# Designing a nanobody against a GNAT acetyltransferase domain from Chitinophaga

## The surface and the starting binder

The binder covers a mixed patch of its target, an acetyltransferase (GNAT) domain-containing protein. A helix offers greasy side chains beside charged ones, and the start of the chain and nearby loops complete the site. Structures and binding outcomes alike were computed from models; none was measured.

Target sequence: MKVLFETARLQVRTLAATDDAFILELLNTPSWLQYIGDRQIRTLADAQRYIMNNLLRLYAEQGYGAWVAVLKETGNAIGICGLFKRKYLDQPDIGFAFLPQAEGLGYGYEAATGTVEYSRQNFPFPACLPLHSQIITALYVC

Starting nanobody: QVQLQESGGGLVQAGGSLRLSCAASGNTSALDDAGWYRQAPGKEREFVAAIYENDIKFYADSVKGRFTISRDNAKNTVYLQMNSLKPEDTAVYYCASIVESYWGQGTQVTVSS

Residues are numbered sequentially along each chain. In the starting model, the binder's CDR2 lay on the target helix: Tyr52 on Leu56 and Ala60, Ile56 on Met52, and Phe58 on Met52, Leu56 and Arg57. CDR3 reached the chain start, with Val99 against Leu4, Thr14 and Tyr59, and Glu100 in a salt bridge with Lys2. From the framework, Tyr37 and Phe47 met Ala60.

## Tyrosine 52 to asparagine, isoleucine 56 to valine

This variant changed two CDR2 residues, and it was predicted to bind more weakly than the starting design, which remained the running best. Tyr52 had packed on the target's Leu56 and Ala60 and hydrogen-bonded to their backbone, while Ile56 had packed on Met52. The new side chains could not be placed reliably. Asparagine, smaller and polar, probably covered the greasy helix less well, though the valine may have contributed.

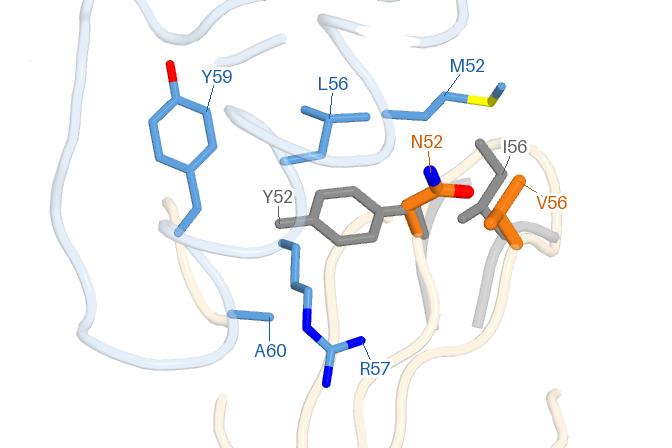
Close-up of tyrosine 52 to asparagine and isoleucine 56 to valine, with old side chains gray, new ones orange, and the target's Met52, Leu56, Arg57, Tyr59 and Ala60 blue. Dashes in these pictures mark polar contacts in a single prediction; a bond that most other predictions lack is treated as absent in the text.

## Tyrosine 52 to serine, phenylalanine 58 to tyrosine

Again two CDR2 residues changed together. By the model, the variant was less likely to bind, so the running best stood. The replacements affected Tyr52's contacts with Leu56 and Ala60 and Phe58's packing on Met52, Leu56 and Arg57, but the model gave no dependable view of what succeeded them. Serine is probably too small and polar to fill the space of tyrosine; the effect of the added hydroxyl at 58 cannot be separated.

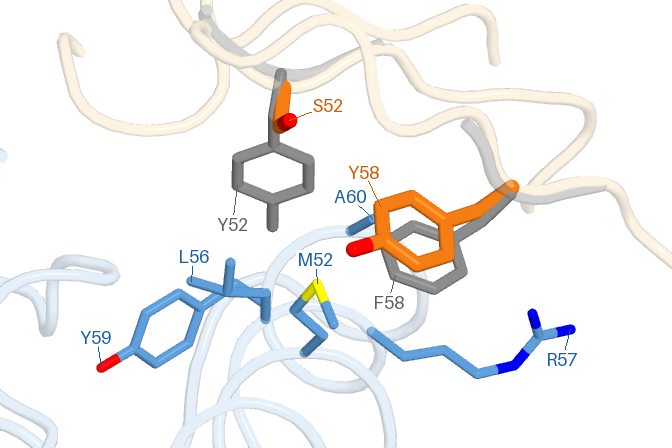
Close-up of tyrosine 52 to serine and phenylalanine 58 to tyrosine near the target's Met52, Leu56, Arg57, Tyr59 and Ala60.

## Tyrosine 52 to isoleucine, valine 99 to tyrosine

One replacement fell in CDR2 and the other in CDR3. Together they were predicted to bind more tightly, and the variant became the running best. Ile52 kept only the packing on Leu56, losing both hydrogen bonds. Tyr99 packed on Lys2, Thr14 and Tyr59, and its backbone hydrogen-bonded to Tyr118. The binder also shifted, letting Glu53 and Ser101 hydrogen-bond to the backbone of Met1 and Asn122. The larger side chain at 99 may have helped, but the pair was not separated.

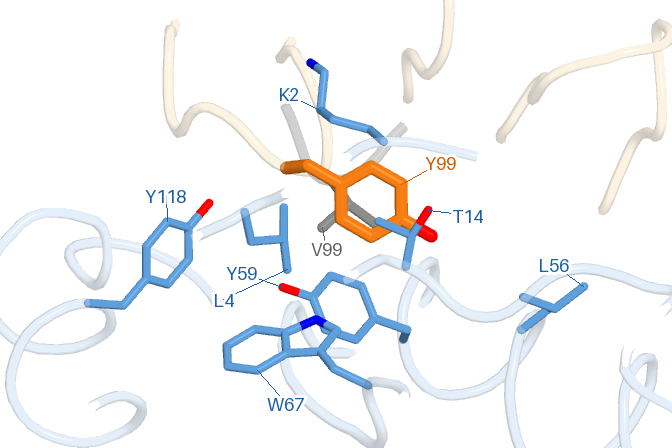
Close-up of valine 99 to tyrosine beside the target's Lys2, Leu4, Thr14, Leu56, Tyr59, Trp67 and Tyr118.

## Phenylalanine 58 to glutamate

This single CDR2 replacement was predicted to bind far more weakly, and it was not carried forward. In the running best, Phe58 packed on Leu56, Arg57 and Ala60. No reliable position emerged for Glu58. Arg57 might seem a natural partner for a negative charge, yet exchanging a greasy ring for a charged group probably cost more than any such pairing could return.

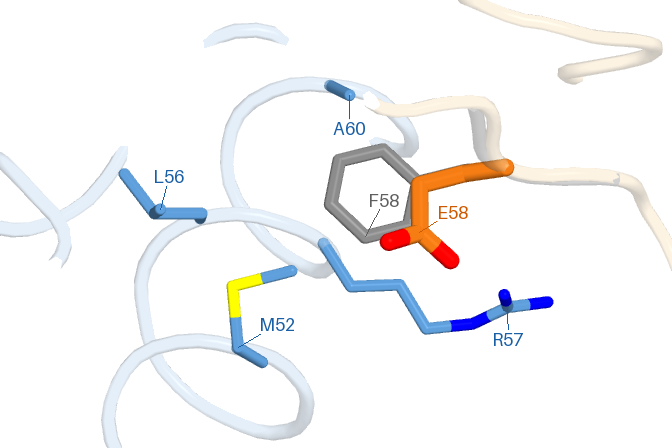
Close-up of phenylalanine 58 to glutamate near the target's Met52, Leu56, Arg57 and Ala60.

## Tyrosine 59 to histidine, tyrosine 99 to glutamate, serine 101 to aspartate

Three residues changed here, one in CDR2 and two in CDR3. The variant was far less likely to bind, by the model, and the running best was kept. Tyr59 had used its backbone to hydrogen-bond to Arg57, Tyr99 had packed on Lys2, Thr14 and Tyr59, and Ser101 had bonded to the backbone of Asn122. Their replacements had no trustworthy modelled contacts. Losing the aromatic ring at 99 may have hurt, but the blame cannot be divided among the three.

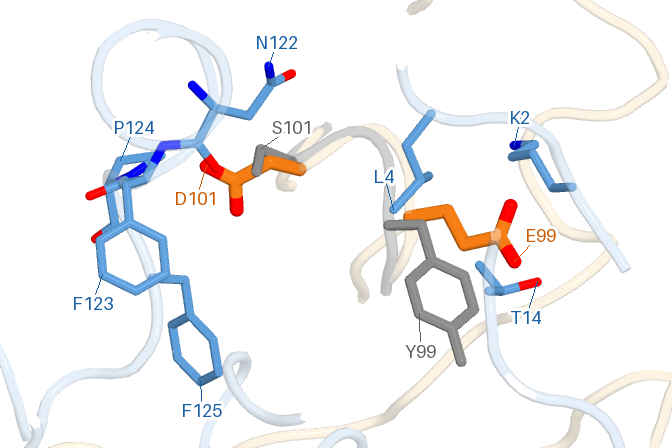
Close-up of tyrosine 99 to glutamate and serine 101 to aspartate near the target's Lys2, Leu4, Thr14, Asn122, Phe123, Pro124 and Phe125.

## Phenylalanine 58 to leucine, isoleucine 98 to leucine

These replacements in CDR2 and CDR3 kept both positions greasy. Even so, the variant was predicted to bind much more weakly and was set aside. Phe58 had packed on Leu56, Arg57 and Ala60, and Ile98 on Tyr59 and Ala60; the new contacts were too uncertain to read. Leucine lacks phenylalanine's flat ring, which may have mattered, although the change at 98 came with it.

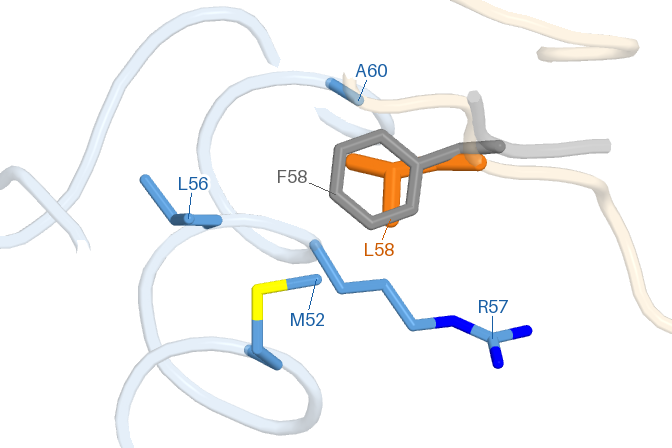
Close-up of phenylalanine 58 to leucine near the target's Met52, Leu56, Arg57 and Ala60.

## Glutamate 100 to glutamine

This lone CDR3 replacement was more likely to bind, by the model, and became the running best. Glu100 had packed on Lys2 and formed a salt bridge with it. Gln100 instead hydrogen-bonded to the backbone of Gln62 and packed on Gly63. Ser101 turned from Asn122 to hydrogen-bond with Lys2, while Tyr99 lost its backbone bond to Tyr118. The neutral side chain may have suited its new neighbors better, but the contact changes do not fully explain the gain.

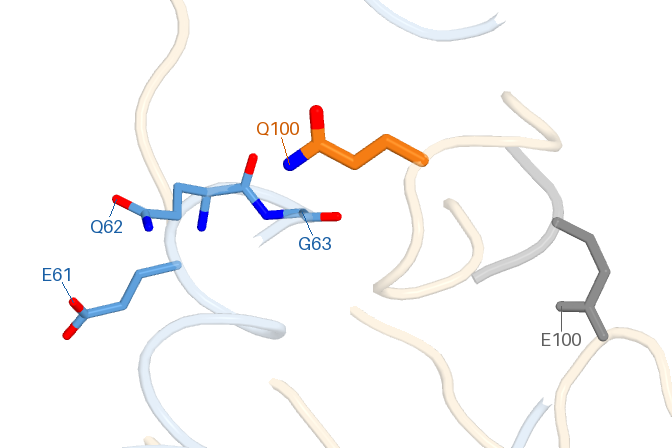
Close-up of glutamate 100 to glutamine beside the target's Glu61, Gln62 and Gly63.

## Tyrosine 99 to valine

A single CDR3 residue returned to its starting identity, now in the newer background. The variant was predicted to bind more weakly, leaving the running best in place. Tyr99 had packed on Lys2 and Thr14; Val99 held only Lys2. Its smaller side chain probably covered too little of this corner.

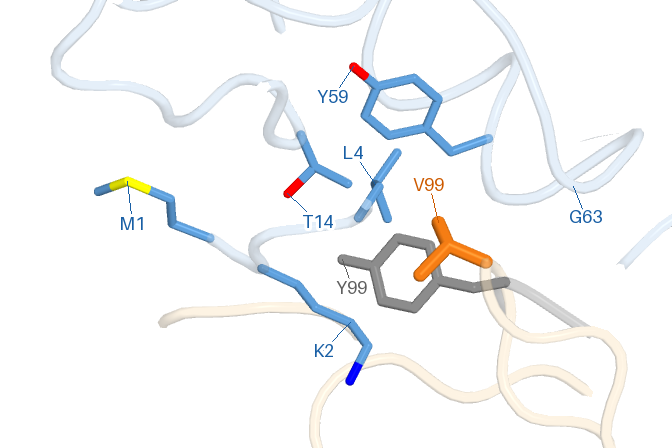
Close-up of tyrosine 99 to valine near the target's Met1, Lys2, Leu4, Thr14, Tyr59 and Gly63.

## Phenylalanine 58 to methionine, isoleucine 98 to leucine, tyrosine 99 to leucine

All three replacements, one in CDR2 and two in CDR3, were greasy. The variant was less likely to bind, by the model, and was not kept. Met58 retained Leu56 and Arg57 and added Ala60, and Leu98 matched Ile98's contacts with Tyr59 and Ala60. Leu99 kept Thr14 but exchanged Lys2 for Tyr59, and Ser101 lost its bond to Lys2. With so much packing preserved, the contacts do not clearly explain the result.

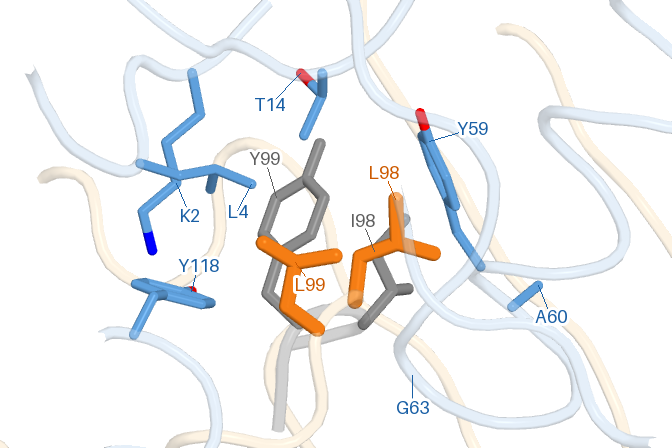
Close-up of isoleucine 98 to leucine and tyrosine 99 to leucine near the target's Lys2, Leu4, Thr14, Tyr59, Ala60, Gly63 and Tyr118.

## Phenylalanine 58 to isoleucine, tyrosine 99 to methionine

This variant altered CDR2 and CDR3 together. Weaker binding was predicted, and the running best was unchanged. Ile58 kept Arg57 but lost Leu56. Met99 gave up Lys2, kept Thr14 and reached Tyr59, Gly63 and Trp67. The smaller side chain at 58 may have outweighed the wider reach at 99, though the two were never separated.

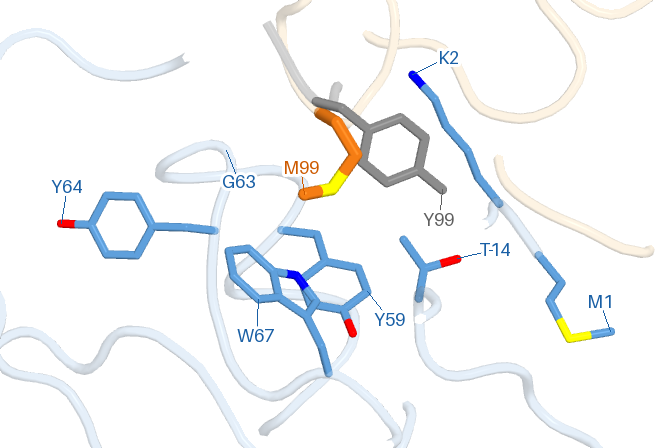
Close-up of tyrosine 99 to methionine near the target's Met1, Lys2, Thr14, Tyr59, Gly63, Tyr64 and Trp67.

## Phenylalanine 58 to glycine

Here CDR2 lost one side chain entirely. The variant was predicted to bind far more weakly and was dropped. Phe58 had packed on Leu56 and Arg57, and no dependable placement was found for the replacement. Glycine has no side chain to cover those residues, the likeliest reason for the large drop.

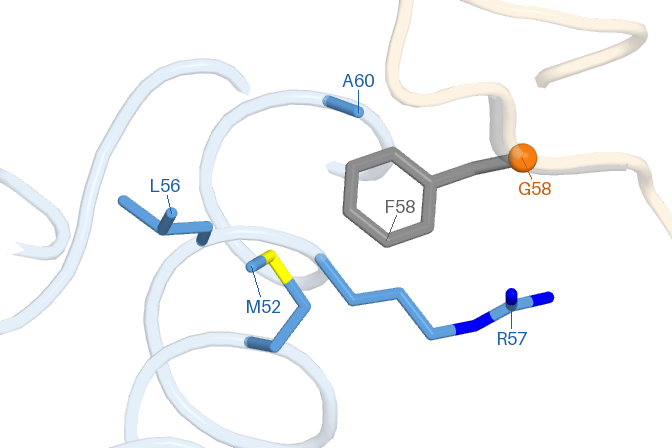
Close-up of phenylalanine 58 to glycine near the target's Met52, Leu56, Arg57 and Ala60.

## Phenylalanine 58 to tryptophan, tyrosine 59 to phenylalanine, tyrosine 99 to tryptophan

Three aromatic residues gave way to other aromatics in CDR2 and CDR3. By the model, the result was less likely to bind, and the running best stayed. Trp58 added Ala60 to its packing and Trp99 added Tyr59, while the backbone at 59 kept its hydrogen bond to Arg57. Ile52, however, lost Leu56. The extra bulk may have disturbed its surroundings, but no one replacement can be singled out.

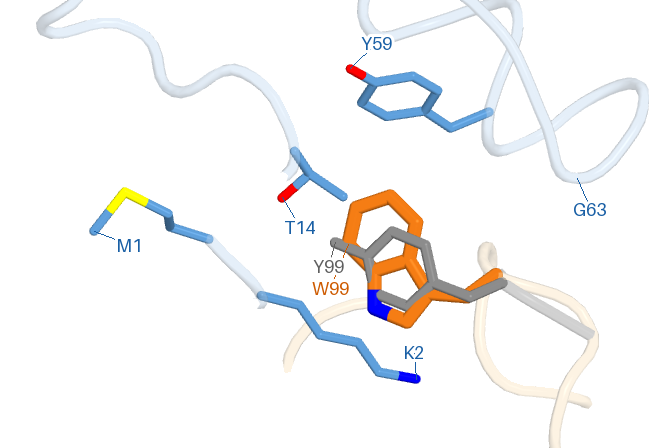
Close-up of tyrosine 99 to tryptophan near the target's Met1, Lys2, Thr14, Tyr59 and Gly63.

## Isoleucine 52 to phenylalanine, tyrosine 99 to glycine

This variant enlarged a CDR2 side chain and removed one from CDR3. It was predicted to bind more weakly, so it was not carried forward. Phe52 packed on Tyr59 and Ala60 in place of Leu56. Gly99 kept only a backbone hydrogen bond, to Tyr118, and Ser101 lost Lys2. The missing side chain at 99 probably hurt, although the change at 52 was not tested apart from it.

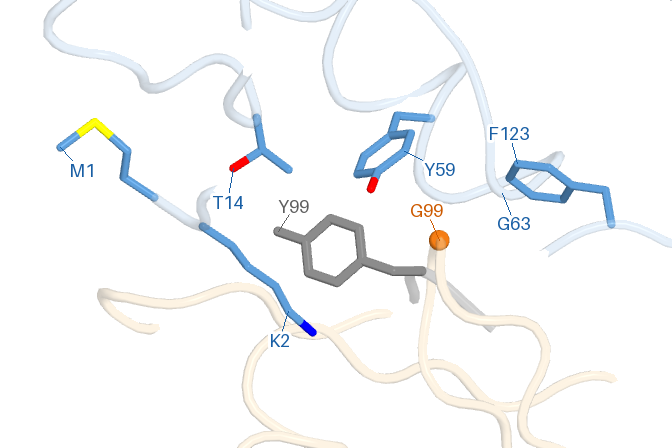
Close-up of tyrosine 99 to glycine near the target's Met1, Lys2, Thr14, Tyr59, Gly63 and Phe123.

## Aspartate 33 to tyrosine, isoleucine 52 to phenylalanine, tyrosine 99 to leucine

One residue changed in each CDR. The variant was predicted to bind more tightly and became the running best. Asp33 had made only marginal contact with Met1; Tyr33 packed on Thr14 and hydrogen-bonded to it. Phe52 covered Leu56, Tyr59 and Ala60. Leu99 kept Thr14, lost Lys2 and gained a backbone hydrogen bond to Tyr118. The two new aromatic rings may have broadened the contact, but credit belongs to the set of three.

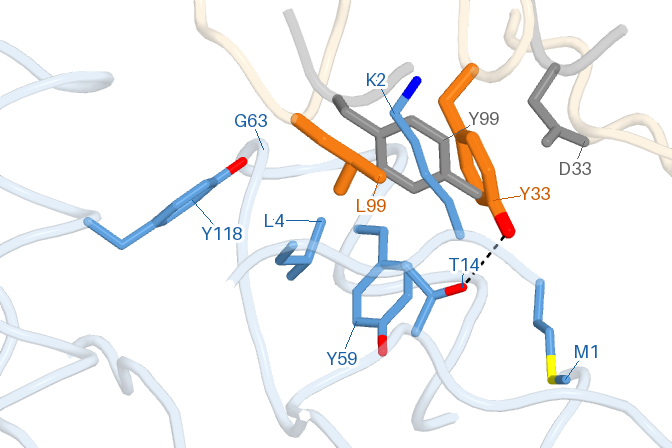
Close-up of aspartate 33 to tyrosine and tyrosine 99 to leucine near the target's Met1, Lys2, Leu4, Thr14, Tyr59, Gly63 and Tyr118.

## Phenylalanine 52 to tyrosine

This CDR2 replacement added one hydroxyl group. The model rated the variant about as likely to bind, and the running best was retained. Tyr52 kept the packing on Leu56, Tyr59 and Ala60 and hydrogen-bonded to the backbone of Leu56 and Ala60. Elsewhere, Phe58 lost Ala60 and Ser101 lost Phe123, which may have offset the new bonds.

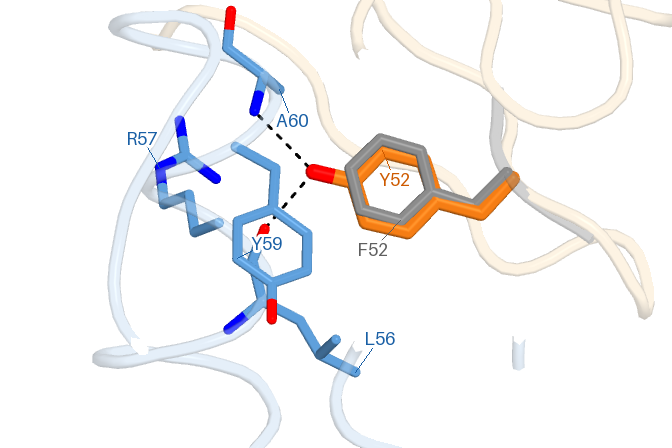
Close-up of phenylalanine 52 to tyrosine near the target's Leu56, Arg57, Tyr59 and Ala60.

## The overall best design

The overall best carried Tyr33, Phe52, Leu99 and Gln100, and was predicted to bind far more tightly than the starting nanobody.

Final sequence: QVQLQESGGGLVQAGGSLRLSCAASGNTSALDYAGWYRQAPGKEREFVAAIFENDIKFYADSVKGRFTISRDNAKNTVYLQMNSLKPEDTAVYYCASILQSYWGQGTQVTVSS

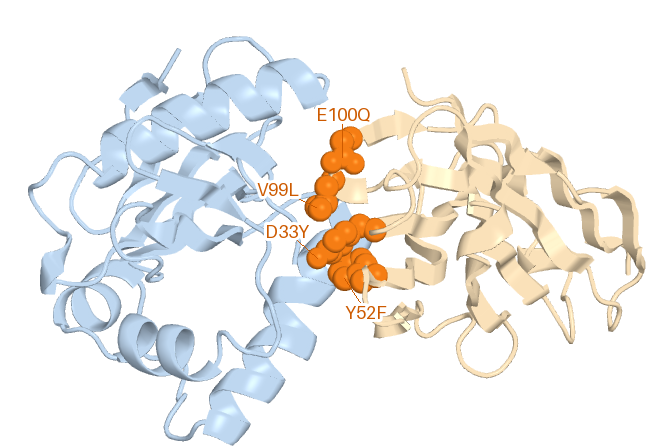
The whole final complex, with the target pale blue, the binder pale orange, and side chains that differ from the start shown as orange spheres.

## What this target wants from a binder

The predictions favor a greasy, largely aromatic CDR2 on the helix carrying Met52, Leu56, Arg57 and Ala60. Phenylalanine at 58 is the firmest choice: glutamate and glycine each brought a large predicted loss alone, and every other residue tried there came in a weaker combination. At 52, phenylalanine and tyrosine looked equivalent in the final background, while asparagine and serine appeared only in weaker pairs.

Position 99 needs a side chain that reaches Thr14, but its best identity depends on its neighbors. Tyrosine outperformed valine in a direct comparison, whereas leucine succeeded only alongside Tyr33 and Phe52. Glycine and glutamate there are best avoided, with the caution that each was tested in combination. Tyr33 is a promising partner for Thr14, though it was never isolated.

At 100, the predictions favor neutral glutamine over glutamate, despite the lost salt bridge with Lys2. Gln100 made no notable contact in the final model, so the reason remains open. Keeping Ile98, Tyr59 and Ser101 is the cautious choice, since their replacements appeared only in weaker combinations.